The target is a bacterial PadR family transcriptional regulator: MPKGDFLGEFELFVLLALVHLGEDAYGVTIRQEIERRTDRAVAIGAVYATLARLQDKGLVRHAISEPQPIQGGRARKCFTLTPAGDRALAHTTGMLARMMHGWRPRTQPR

The starting binder is a nanobody, numbered sequentially along its chain: QVQLVESGGGSVQAGGSLRLSCAASGYIYDIHSMGWFRQAPGKEREGVAALLTVSGRTYYADSVKGRFTVSLDNAKNTVYLQMNSLKPEDTALYYCAAGRSISKPITRPEDVDYWGQGTQVTVSA

Modelled complex:
């Protein structure tokens, strides 16, 4: 992993949303997926700013989707993980799994 | 190192069911896709079913869709293949497989990072 390129918490949420959404990942659906899973309000501007940073880091890219029969009829640009993004996300989730091994926070009575 | 150990293979008459299990052990934290392949005599090894562990999304070969179900027990690190309505053409050596990609399922042999030893399934007419 490149030094200084560790994923921030919201970057992690955006990347995980891409994994859940597959080919249906664009700004609005990413926001909705994060909100649904975390019960936190998410500004659409924060999602786009984070996607831009992830793209600058080479972790996501635009993918071409089929044109939609909506105003203009233009193909929408969906977001997908690059191979580097896949590896970075897999690495971070692996570290989290190791840190959480054996942890049971809500089932421990006093 | 990751070890994949299959069980549940055997012989059954057409129309019957079998359930295969595959327990993963060792350094399992980098496994993000699990699934099943099979190889019939004289044929190439082919993907049967796969799942992504994070999303839960599942993938099936057209020939088994609706009859086979892949599932994962995260607590046991065990993937299952429930095979219903078995046909003689399902006769094959079935392999457990695992991959490290978090977003791409193991649907082709080149996607696989770890293989099991295989378990035989035989379906008689």
């Amino acid at each position: 992993m490149p030094k200084g390129d560790f994923l921030g918490e919201f970057e992690l949420f955006v990347l995980l949303a891409l994994v859940h959404l597959g080919e249906d990942a664009y700004g609005v659906t990413i926001r909705q997926e994060i909100e649904r899973r975390t019960d936190r309000a998410v500004a659409i501007g924060a999602v786009y700013a984070t996607l831009a940073r992830l793209q600058d880091k080479g972790l996501v890219r635009h993918a071409i989707s089929e044109p939609q029969p909506i105003q203009g009829g233009r193909a929408r640009k969906c977001f997908t993980l690059t191979p580097a993004g896949d590896r970075a996300l897999a690495h971070t989730t692996g570290m989290l799994a190791r840190m959480m091994h054996g942890w049971r926070p809500r089932t421990q009575p006093r | 190192q990751v070890q994949l150990v299959e069980s549940g293979g055997g012989s059954v008459q057409a129309g019957g069911s079998l359930r295969l299990s595959c327990a993963a052990s060792g350094y399992i934290y980098d496994i993000h896709s699990m699934g099943w392949f099979r190889q019939a005599p004289g044929k190439e090894r082919e993907g049967v079913a796969a799942l992504l562990t994070v999303s839960g999304r599942t993938y099936y070969a057209d020939s088994v869709k609706g009859r086979f179900t892949v599932s994962l027990d995260n607590a046991k690190n065990t993937v299952y293949l429930q095979m219903n309505s078995l046909k003689p053409e399902d006769t094959a050596l079935y392999y457990c497989a695992a991959g490290r990609s978090i977003s791409k399922p193991i649907t082709r042999p080149e996607d696989v990072d770890y293989w099991g030893q295989g378990t035989q399934v035989t379906v008689s007419a």

All structures and binding effects described here come from computation rather than experiment.

## Mutant 1

Ser55 to Gly and Arg57 to Gly in CDR2, with Ser101 to Tyr and Ser103 to Asn in CDR3, sharply decreased predicted affinity. In the starting binder, Ser55 rested against target Val19, Arg57 hydrogen-bonded to the backbone of target His20, and both CDR3 serines hydrogen-bonded to target Asp86. The mutant could not be placed reliably, perhaps because two contact patches were disturbed at once. The starting binder remained the working design.

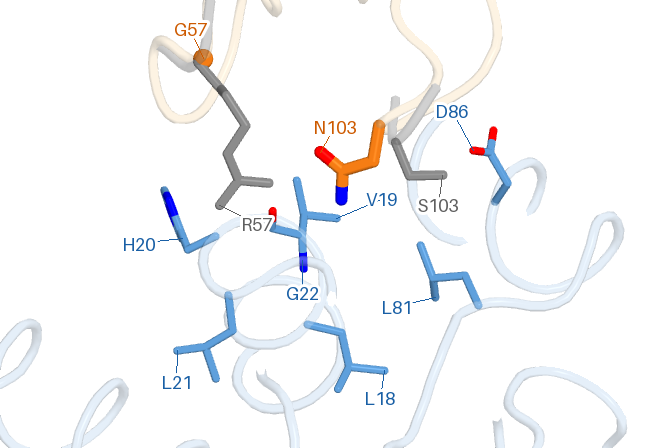
Ser103 to Asn and Arg57 to Gly are overlaid on the earlier pose near target Val19, His20 and Asp86, with old side chains gray, new ones orange and target residues blue. Throughout, dashed lines are the polar contacts of just the one model drawn; the text goes by what most predictions agree on, which may be fewer bonds.

## Mutant 2

With Tyr27 to His and Tyr29 to Leu in CDR1, plus Ser101 to Ile and Ser103 to Ile, computed binding went far down. Tyr27 had hydrogen-bonded to target Arg98, while Tyr29 lay against target Ala97 and Arg98 and bonded to target His101. No dependable pose emerged, but leucine and isoleucine lack the hydroxyls that made several of the old bonds.

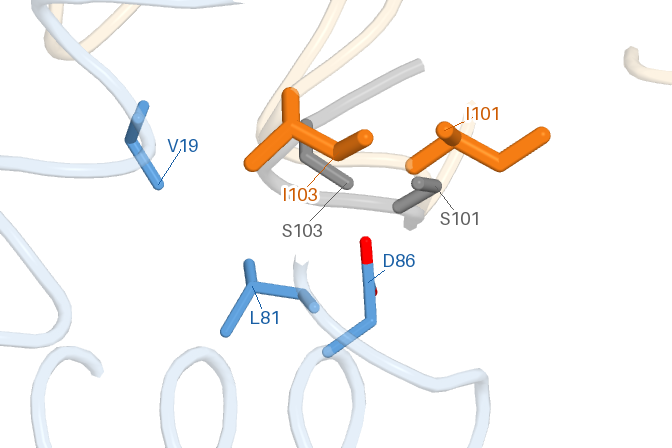
Ser103 to Ile and Ser101 to Ile are overlaid on the earlier pose near target Val19, Leu81 and Asp86.

## Mutant 3

Tyr29 to His, Arg57 to Glu, Ile102 to Thr and Lys104 to Ile together underperformed badly in silico. Ile102 in CDR3 had nestled against target Asp86, Leu89 and Ala90, its backbone bonding to the aspartate, which Lys104 only grazed. Threonine offers less nonpolar surface, and glutamate is poorly suited to replace arginine as a hydrogen-bond donor. With the pose uncertain, no single edit could be blamed.

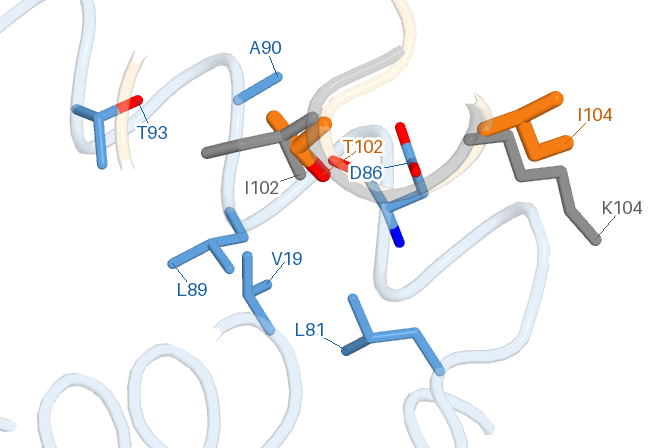
Ile102 to Thr and Lys104 to Ile are overlaid on the earlier pose near target Asp86, Leu89 and Ala90.

## Mutant 4

His32 to Asn and Ser103 to Leu were jointly predicted to be very harmful. His32 in CDR1 had leaned on target Ala90, and Ser103 had engaged target Asp86 through both backbone and side chain. The model found no convincing placement, plausibly reflecting the loss of a ring at one site and a hydroxyl at the other.

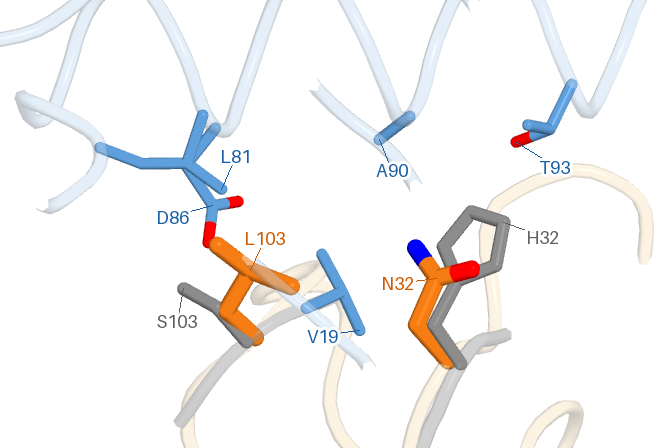
Ser103 to Leu and His32 to Asn are overlaid on the earlier pose near target Asp86, Ala90 and Thr93.

## Mutant 5

Ser101 to His, on its own, decreased predicted affinity and left the pose uncertain. Histidine can donate a hydrogen bond, but its larger ring may not reach target Asp86 with the geometry that serine's short hydroxyl arm allowed.

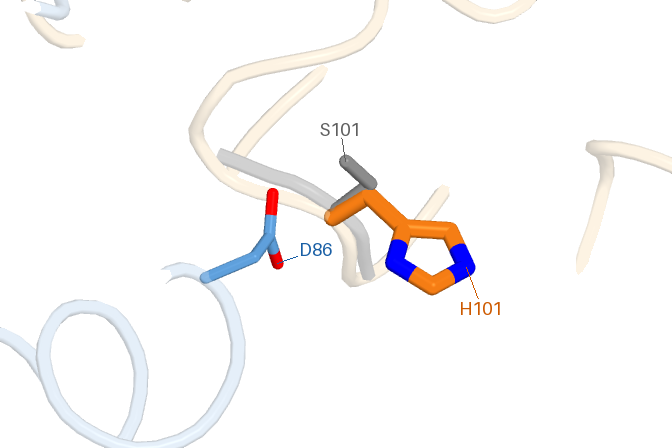
Ser101 to His is shown beside target Asp86.

## Mutant 6

The single edit Ser55 to Arg sent computed binding steeply down. Serine had sat against target Val19, and the mutant had no trustworthy pose. A long, charged side chain probably fits poorly beside that nonpolar residue.

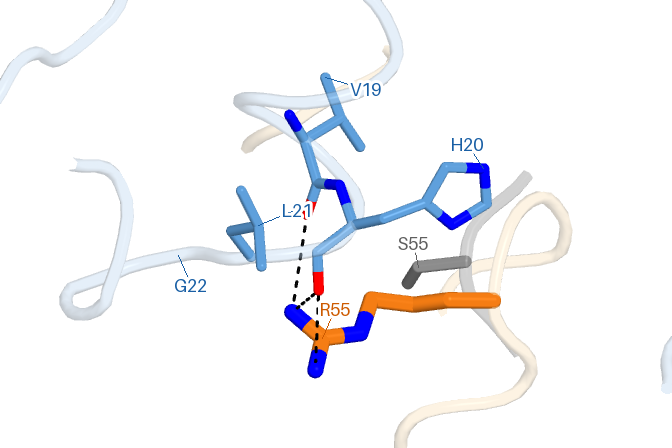
Ser55 to Arg is shown near target Val19 and His20.

## Mutant 7

Leu52 to Asn with Arg57 to Lys underperformed in silico, and the complex was not modelled with confidence. Leu52 had made no lasting target contact, so any effect there may have come through the shape of CDR2. Lysine kept the charge of Arg57, but whether it kept the bond to target His20 could not be judged.

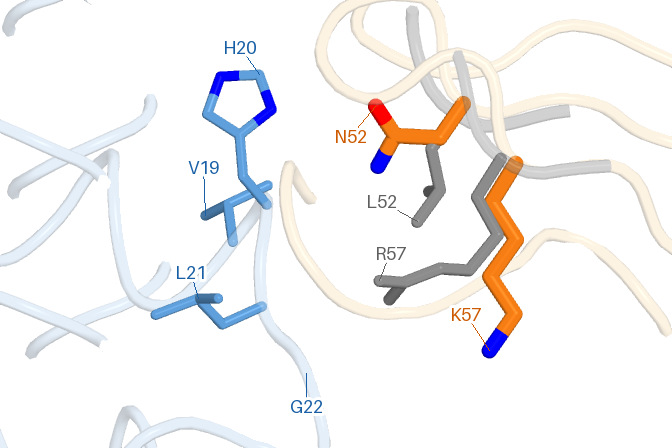
Arg57 to Lys and Leu52 to Asn are shown with target Val19, His20, Leu21 and Gly22.

## Mutant 8

Asp30 to Tyr, Val54 to Ile, Ser55 to Thr and Arg57 to Lys increased predicted affinity, and all four entered the working design. Asp30 in CDR1 had no steady partner, whereas Tyr30 lay along target His91, Gly94 and Arg98 and hydrogen-bonded to the arginine. Glycine leaves room on a helix face that a flat ring can cover. Binder Tyr29 also gained packing against target His101.

In CDR2, Thr55 touched target His20 as well as Val19, while Ile54 gave up valine's contact with target Val19 and only brushed Leu16 and His20. Lys57 preserved the bond to the target backbone, hinting that Leu52 to Asn had been the trouble in mutant 7. Tyr30 made the most conspicuous new contacts, but its contribution was not isolated.

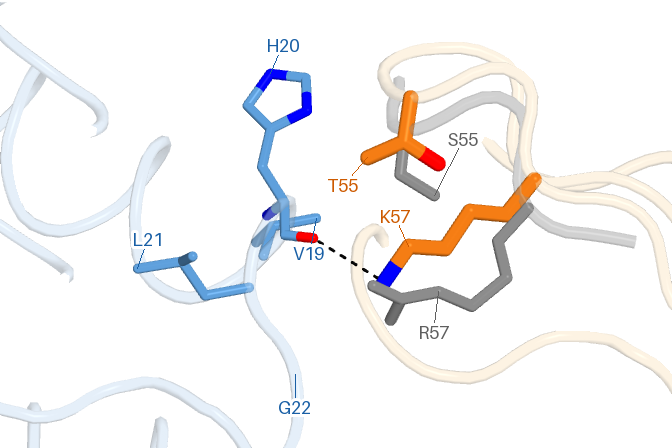
Arg57 to Lys and Ser55 to Thr are shown near target Val19 and His20.

## Mutant 9

Tyr29 to Lys was predicted to be harmful. The tyrosine had covered target Ala97, Arg98 and His101, whereas lysine found no stable partner and may have been repelled by the arginine. The binder shifted: Ile54 picked up target Thr93, but Tyr27 lost its bond to target Arg98 and Tyr30 left target His91 and Gly94. Tyr29 thus appeared to hold its neighbors in place.

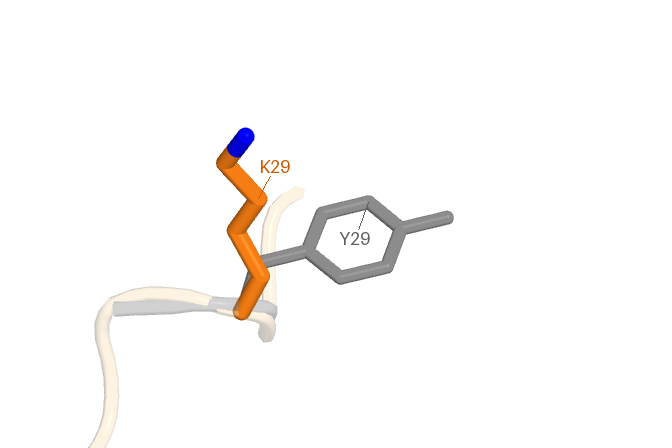
Tyr29 to Lys is shown with the old binder overlaid on the new pose and no target residue near enough to draw.

## Mutant 10

Computed binding went up with His32 to Phe, which was carried forward. In the working design, histidine had touched target Ala90 and hydrogen-bonded to target Thr93. Phenylalanine gave up that bond and packed against both residues. Their methyl groups apparently suited a nonpolar ring better than a polar one.

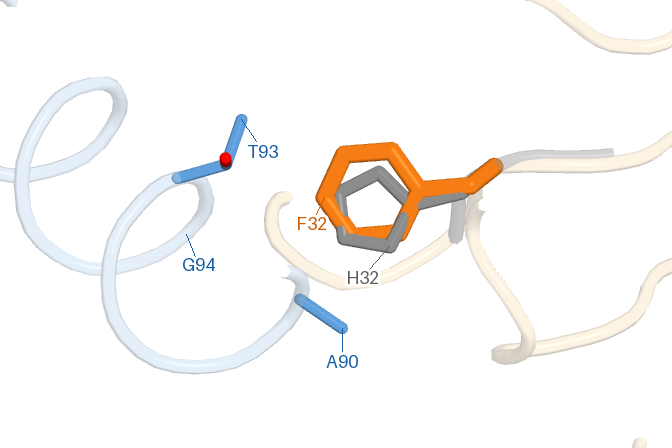
His32 to Phe is shown with target Ala90, Thr93 and Gly94.

## Mutant 11

Combining Tyr29 to Arg, Tyr30 to Gln, Arg100 to Thr and Ile102 to Tyr greatly decreased predicted affinity, leaving no credible pose. Arg100 in CDR3 had only skimmed target Ala90, but both rings flanking target Arg98 were gone. A tyrosine may also have crowded the spot Ile102 filled among target Asp86, Leu89, Ala90 and Thr93.

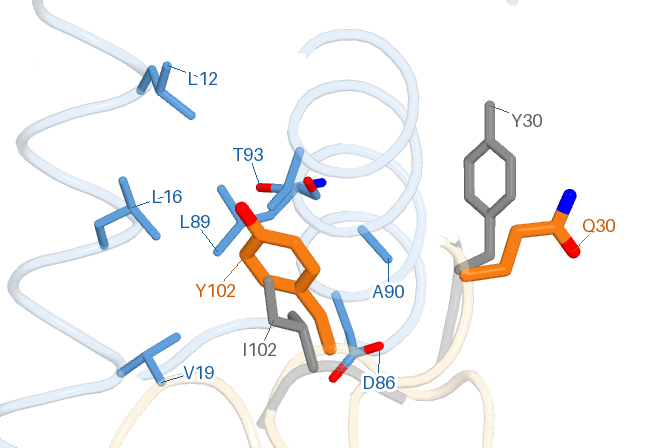
Ile102 to Tyr and Tyr30 to Gln are overlaid on the earlier pose, with target Asp86, Leu89, Ala90 and Thr93 drawn.

## Mutant 12

Tyr27 to Gln with Thr53 to Ser outperformed the working design in silico and replaced it. Gln27 lost the tyrosine's packing and hydrogen bond with target Arg98, and neither residue at CDR2 position 53 held a steady contact. Binder Ile54 did settle against target Val19, perhaps through a small loop adjustment. The contacts do not fully explain this result, though they suggest Tyr27 had become dispensable.

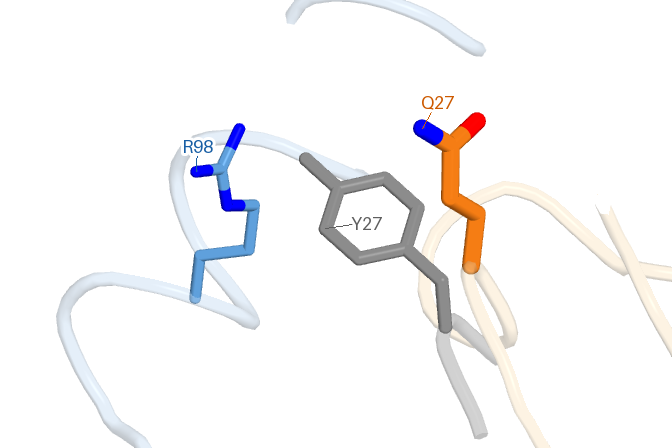
Tyr27 to Gln is shown beside target Arg98.

## Mutant 13

Tyr30 to Arg and Ile54 to Pro drove computed binding far down, and the binder's placement became unclear. The first edit swapped the ring against target Arg98 for a like charge. The second replaced a contact with target Val19 by a residue that constrains the backbone. Either could have been responsible.

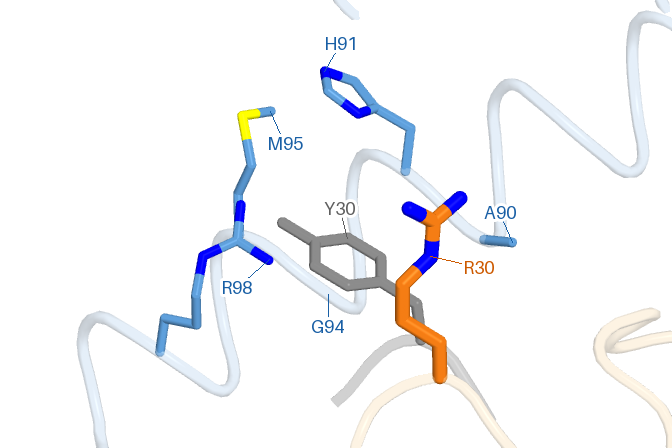
Tyr30 to Arg is shown near target His91, Gly94 and Arg98.

## Mutant 14

Tyr29 to Trp, Tyr30 to Leu, Ile54 to Phe and Ile102 to Val were together predicted to be strongly harmful. Tyr29 had spanned target Gly94, Ala97, Arg98 and His101, but tryptophan kept only Arg98, and Leu30 made no persistent contact. Phe54 met target Leu16 and His20 instead of Val19. Val102 kept its backbone bond to target Asp86 and reached target Val19, but lost Thr93 and the packing against Asp86. Hydrophobicity alone did not seem to substitute for fit.

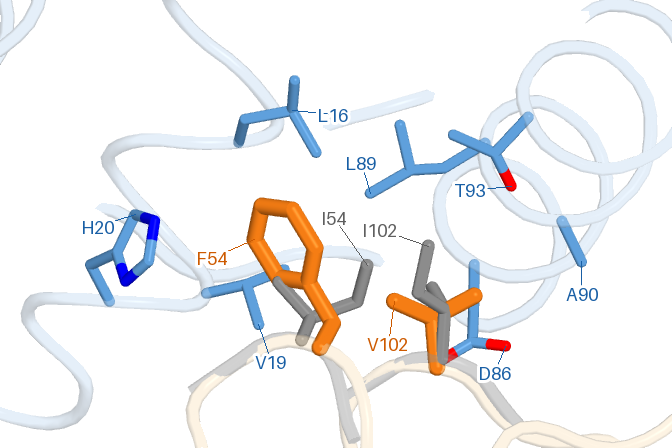
Ile102 to Val and Ile54 to Phe are shown with target Leu16, Val19, His20, Asp86, Leu89 and Ala90.

## Mutant 15

Predicted affinity decreased with Tyr29 to Met. Methionine still touched target Gly94 and Arg98, but lost Ala97 and both the packing and hydrogen bond with target His101. Binder Tyr30 also lost its bond to target Arg98. As with lysine, a flexible chain seemed unable to replace a rigid ring tipped with a hydroxyl.

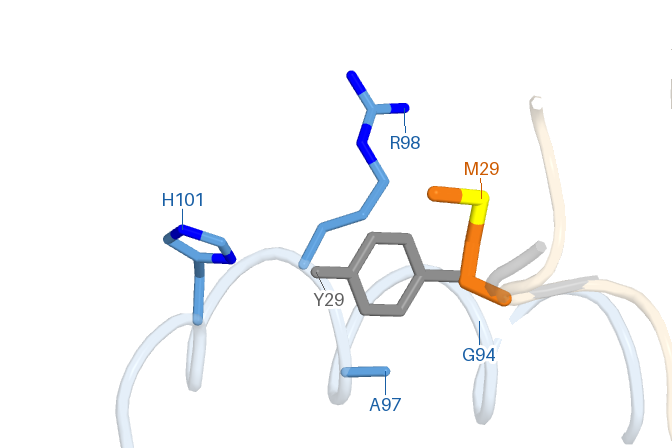
Tyr29 to Met is shown with target Gly94, Ala97, Arg98 and His101.

## Mutant 16

A mutant carrying Tyr29 to Val, Ile54 to Asn, Lys57 to His and Arg100 to Lys underperformed by a wide margin in silico and had no well-defined pose. Lys57 and Arg100 made only glancing contacts by this stage. The likelier costs were shortening residue 29 and putting a polar amide where Ile54 had met target Val19.

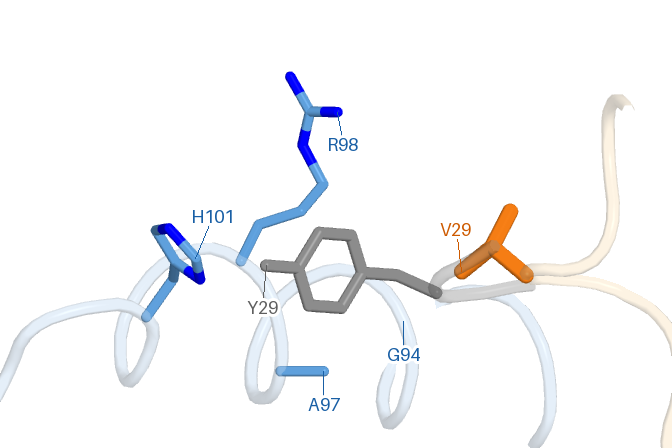
Tyr29 to Val is shown with target Gly94, Ala97, Arg98 and His101.

## Mutant 17

Computed binding fell heavily after Tyr30 to Ser and Ser101 to Glu. No reliable pose was found. Serine is presumably too short to span target His91, Gly94 and Arg98, and glutamate would bring a negative charge where Ser101 had bonded to target Asp86.

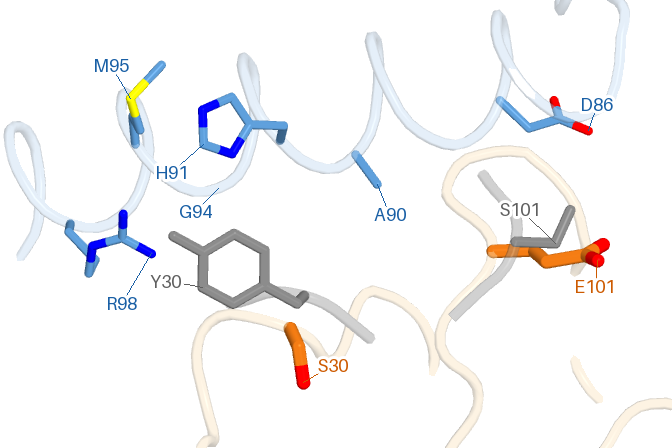
Tyr30 to Ser and Ser101 to Glu are shown with target Asp86, His91, Gly94 and Arg98.

## Mutant 18

Tyr29 to Thr paired with Ile54 to Leu produced a large decrease in predicted affinity. Thr29 kept target Ala97 and Arg98 but reached neither Gly94 nor His101. Leu54 retained target Val19 and added Leu16, so the loss probably came from position 29, where a hydroxyl without the ring's reach seemed insufficient.

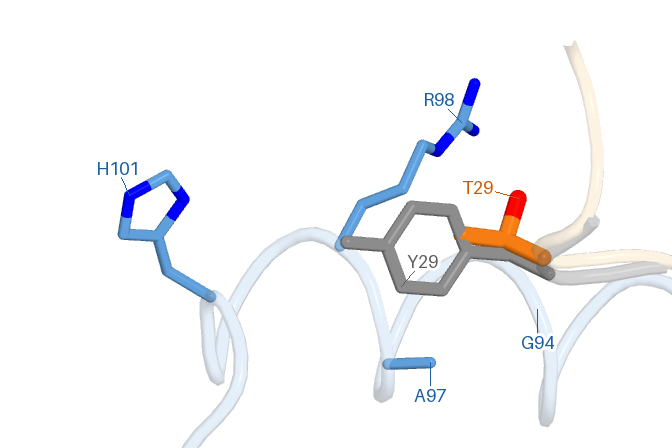
Tyr29 to Thr is shown with target Gly94, Ala97, Arg98 and His101.

## Mutant 19

Tyr30 to Asp, Phe32 to Ile, Ser101 to Val and Ser103 to Asp were predicted to be severely harmful as a group, and the pose was unresolved. They removed two rings from the target helix and both hydroxyls bonded to target Asp86. Asp103 may also have been repelled by that aspartate and ill suited to target Val19, which Ser103 had come to touch.

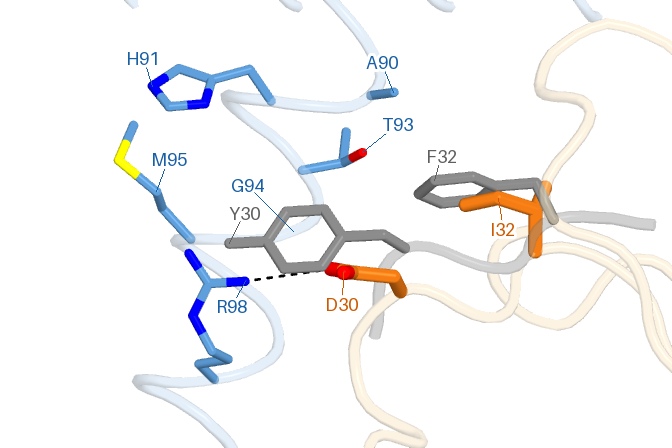
Tyr30 to Asp and Phe32 to Ile are shown with target Ala90, His91, Thr93, Gly94 and Arg98.

## The overall best design

Mutant 12 was the best design, far outperforming the starting binder in silico with a confidently modelled interface. It carried Tyr27 to Gln, Asp30 to Tyr, His32 to Phe, Thr53 to Ser, Val54 to Ile, Ser55 to Thr and Arg57 to Lys.

Its sequence was: QVQLVESGGGSVQAGGSLRLSCAASGQIYYIFSMGWFRQAPGKEREGVAALLSITGKTYYADSVKGRFTVSLDNAKNTVYLQMNSLKPEDTALYYCAAGRSISKPITRPEDVDYWGQGTQVTVSA

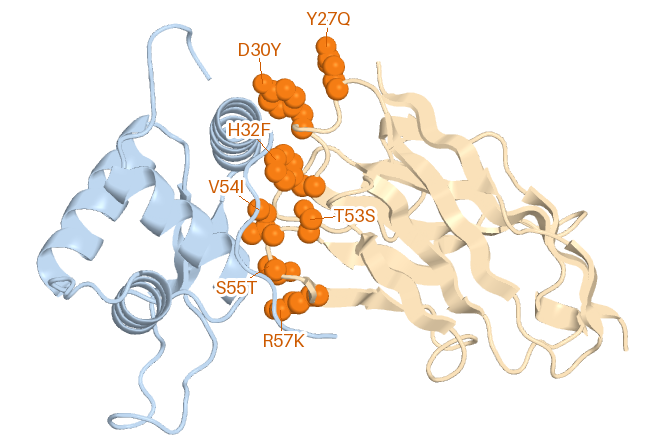
The final complex is shown with the target pale blue, the binder pale orange and side chains that differ from the start as orange spheres.

## What the target wants

The predictions favored aromatic CDR1 residues along the target's helical face. Tyr29 covered target Gly94, Ala97 and Arg98 and bonded to His101 in the adjoining loop, and every mutant replacing it lost predicted affinity. Tyr30 covered target His91 and Gly94 and bonded to Arg98, while nonpolar Phe32 suited target Ala90 and Thr93.

In CDR3, the predictions favored small hydroxyl side chains at 101 and 103 to bond with target Asp86, flanking an isoleucine at 102 against target Leu89, Ala90 and Thr93. In CDR2, they favored modest, uncharged side chains against target Val19, here Ile54 and Thr55.

The predictions argued most directly against flexible replacements for Tyr29, arginine at 55 and histidine at 101. Acidic residues beside target Asp86, basic ones at position 30, and changes to Ile102 or Ser103 also looked unfavorable, though these were tested only alongside other edits.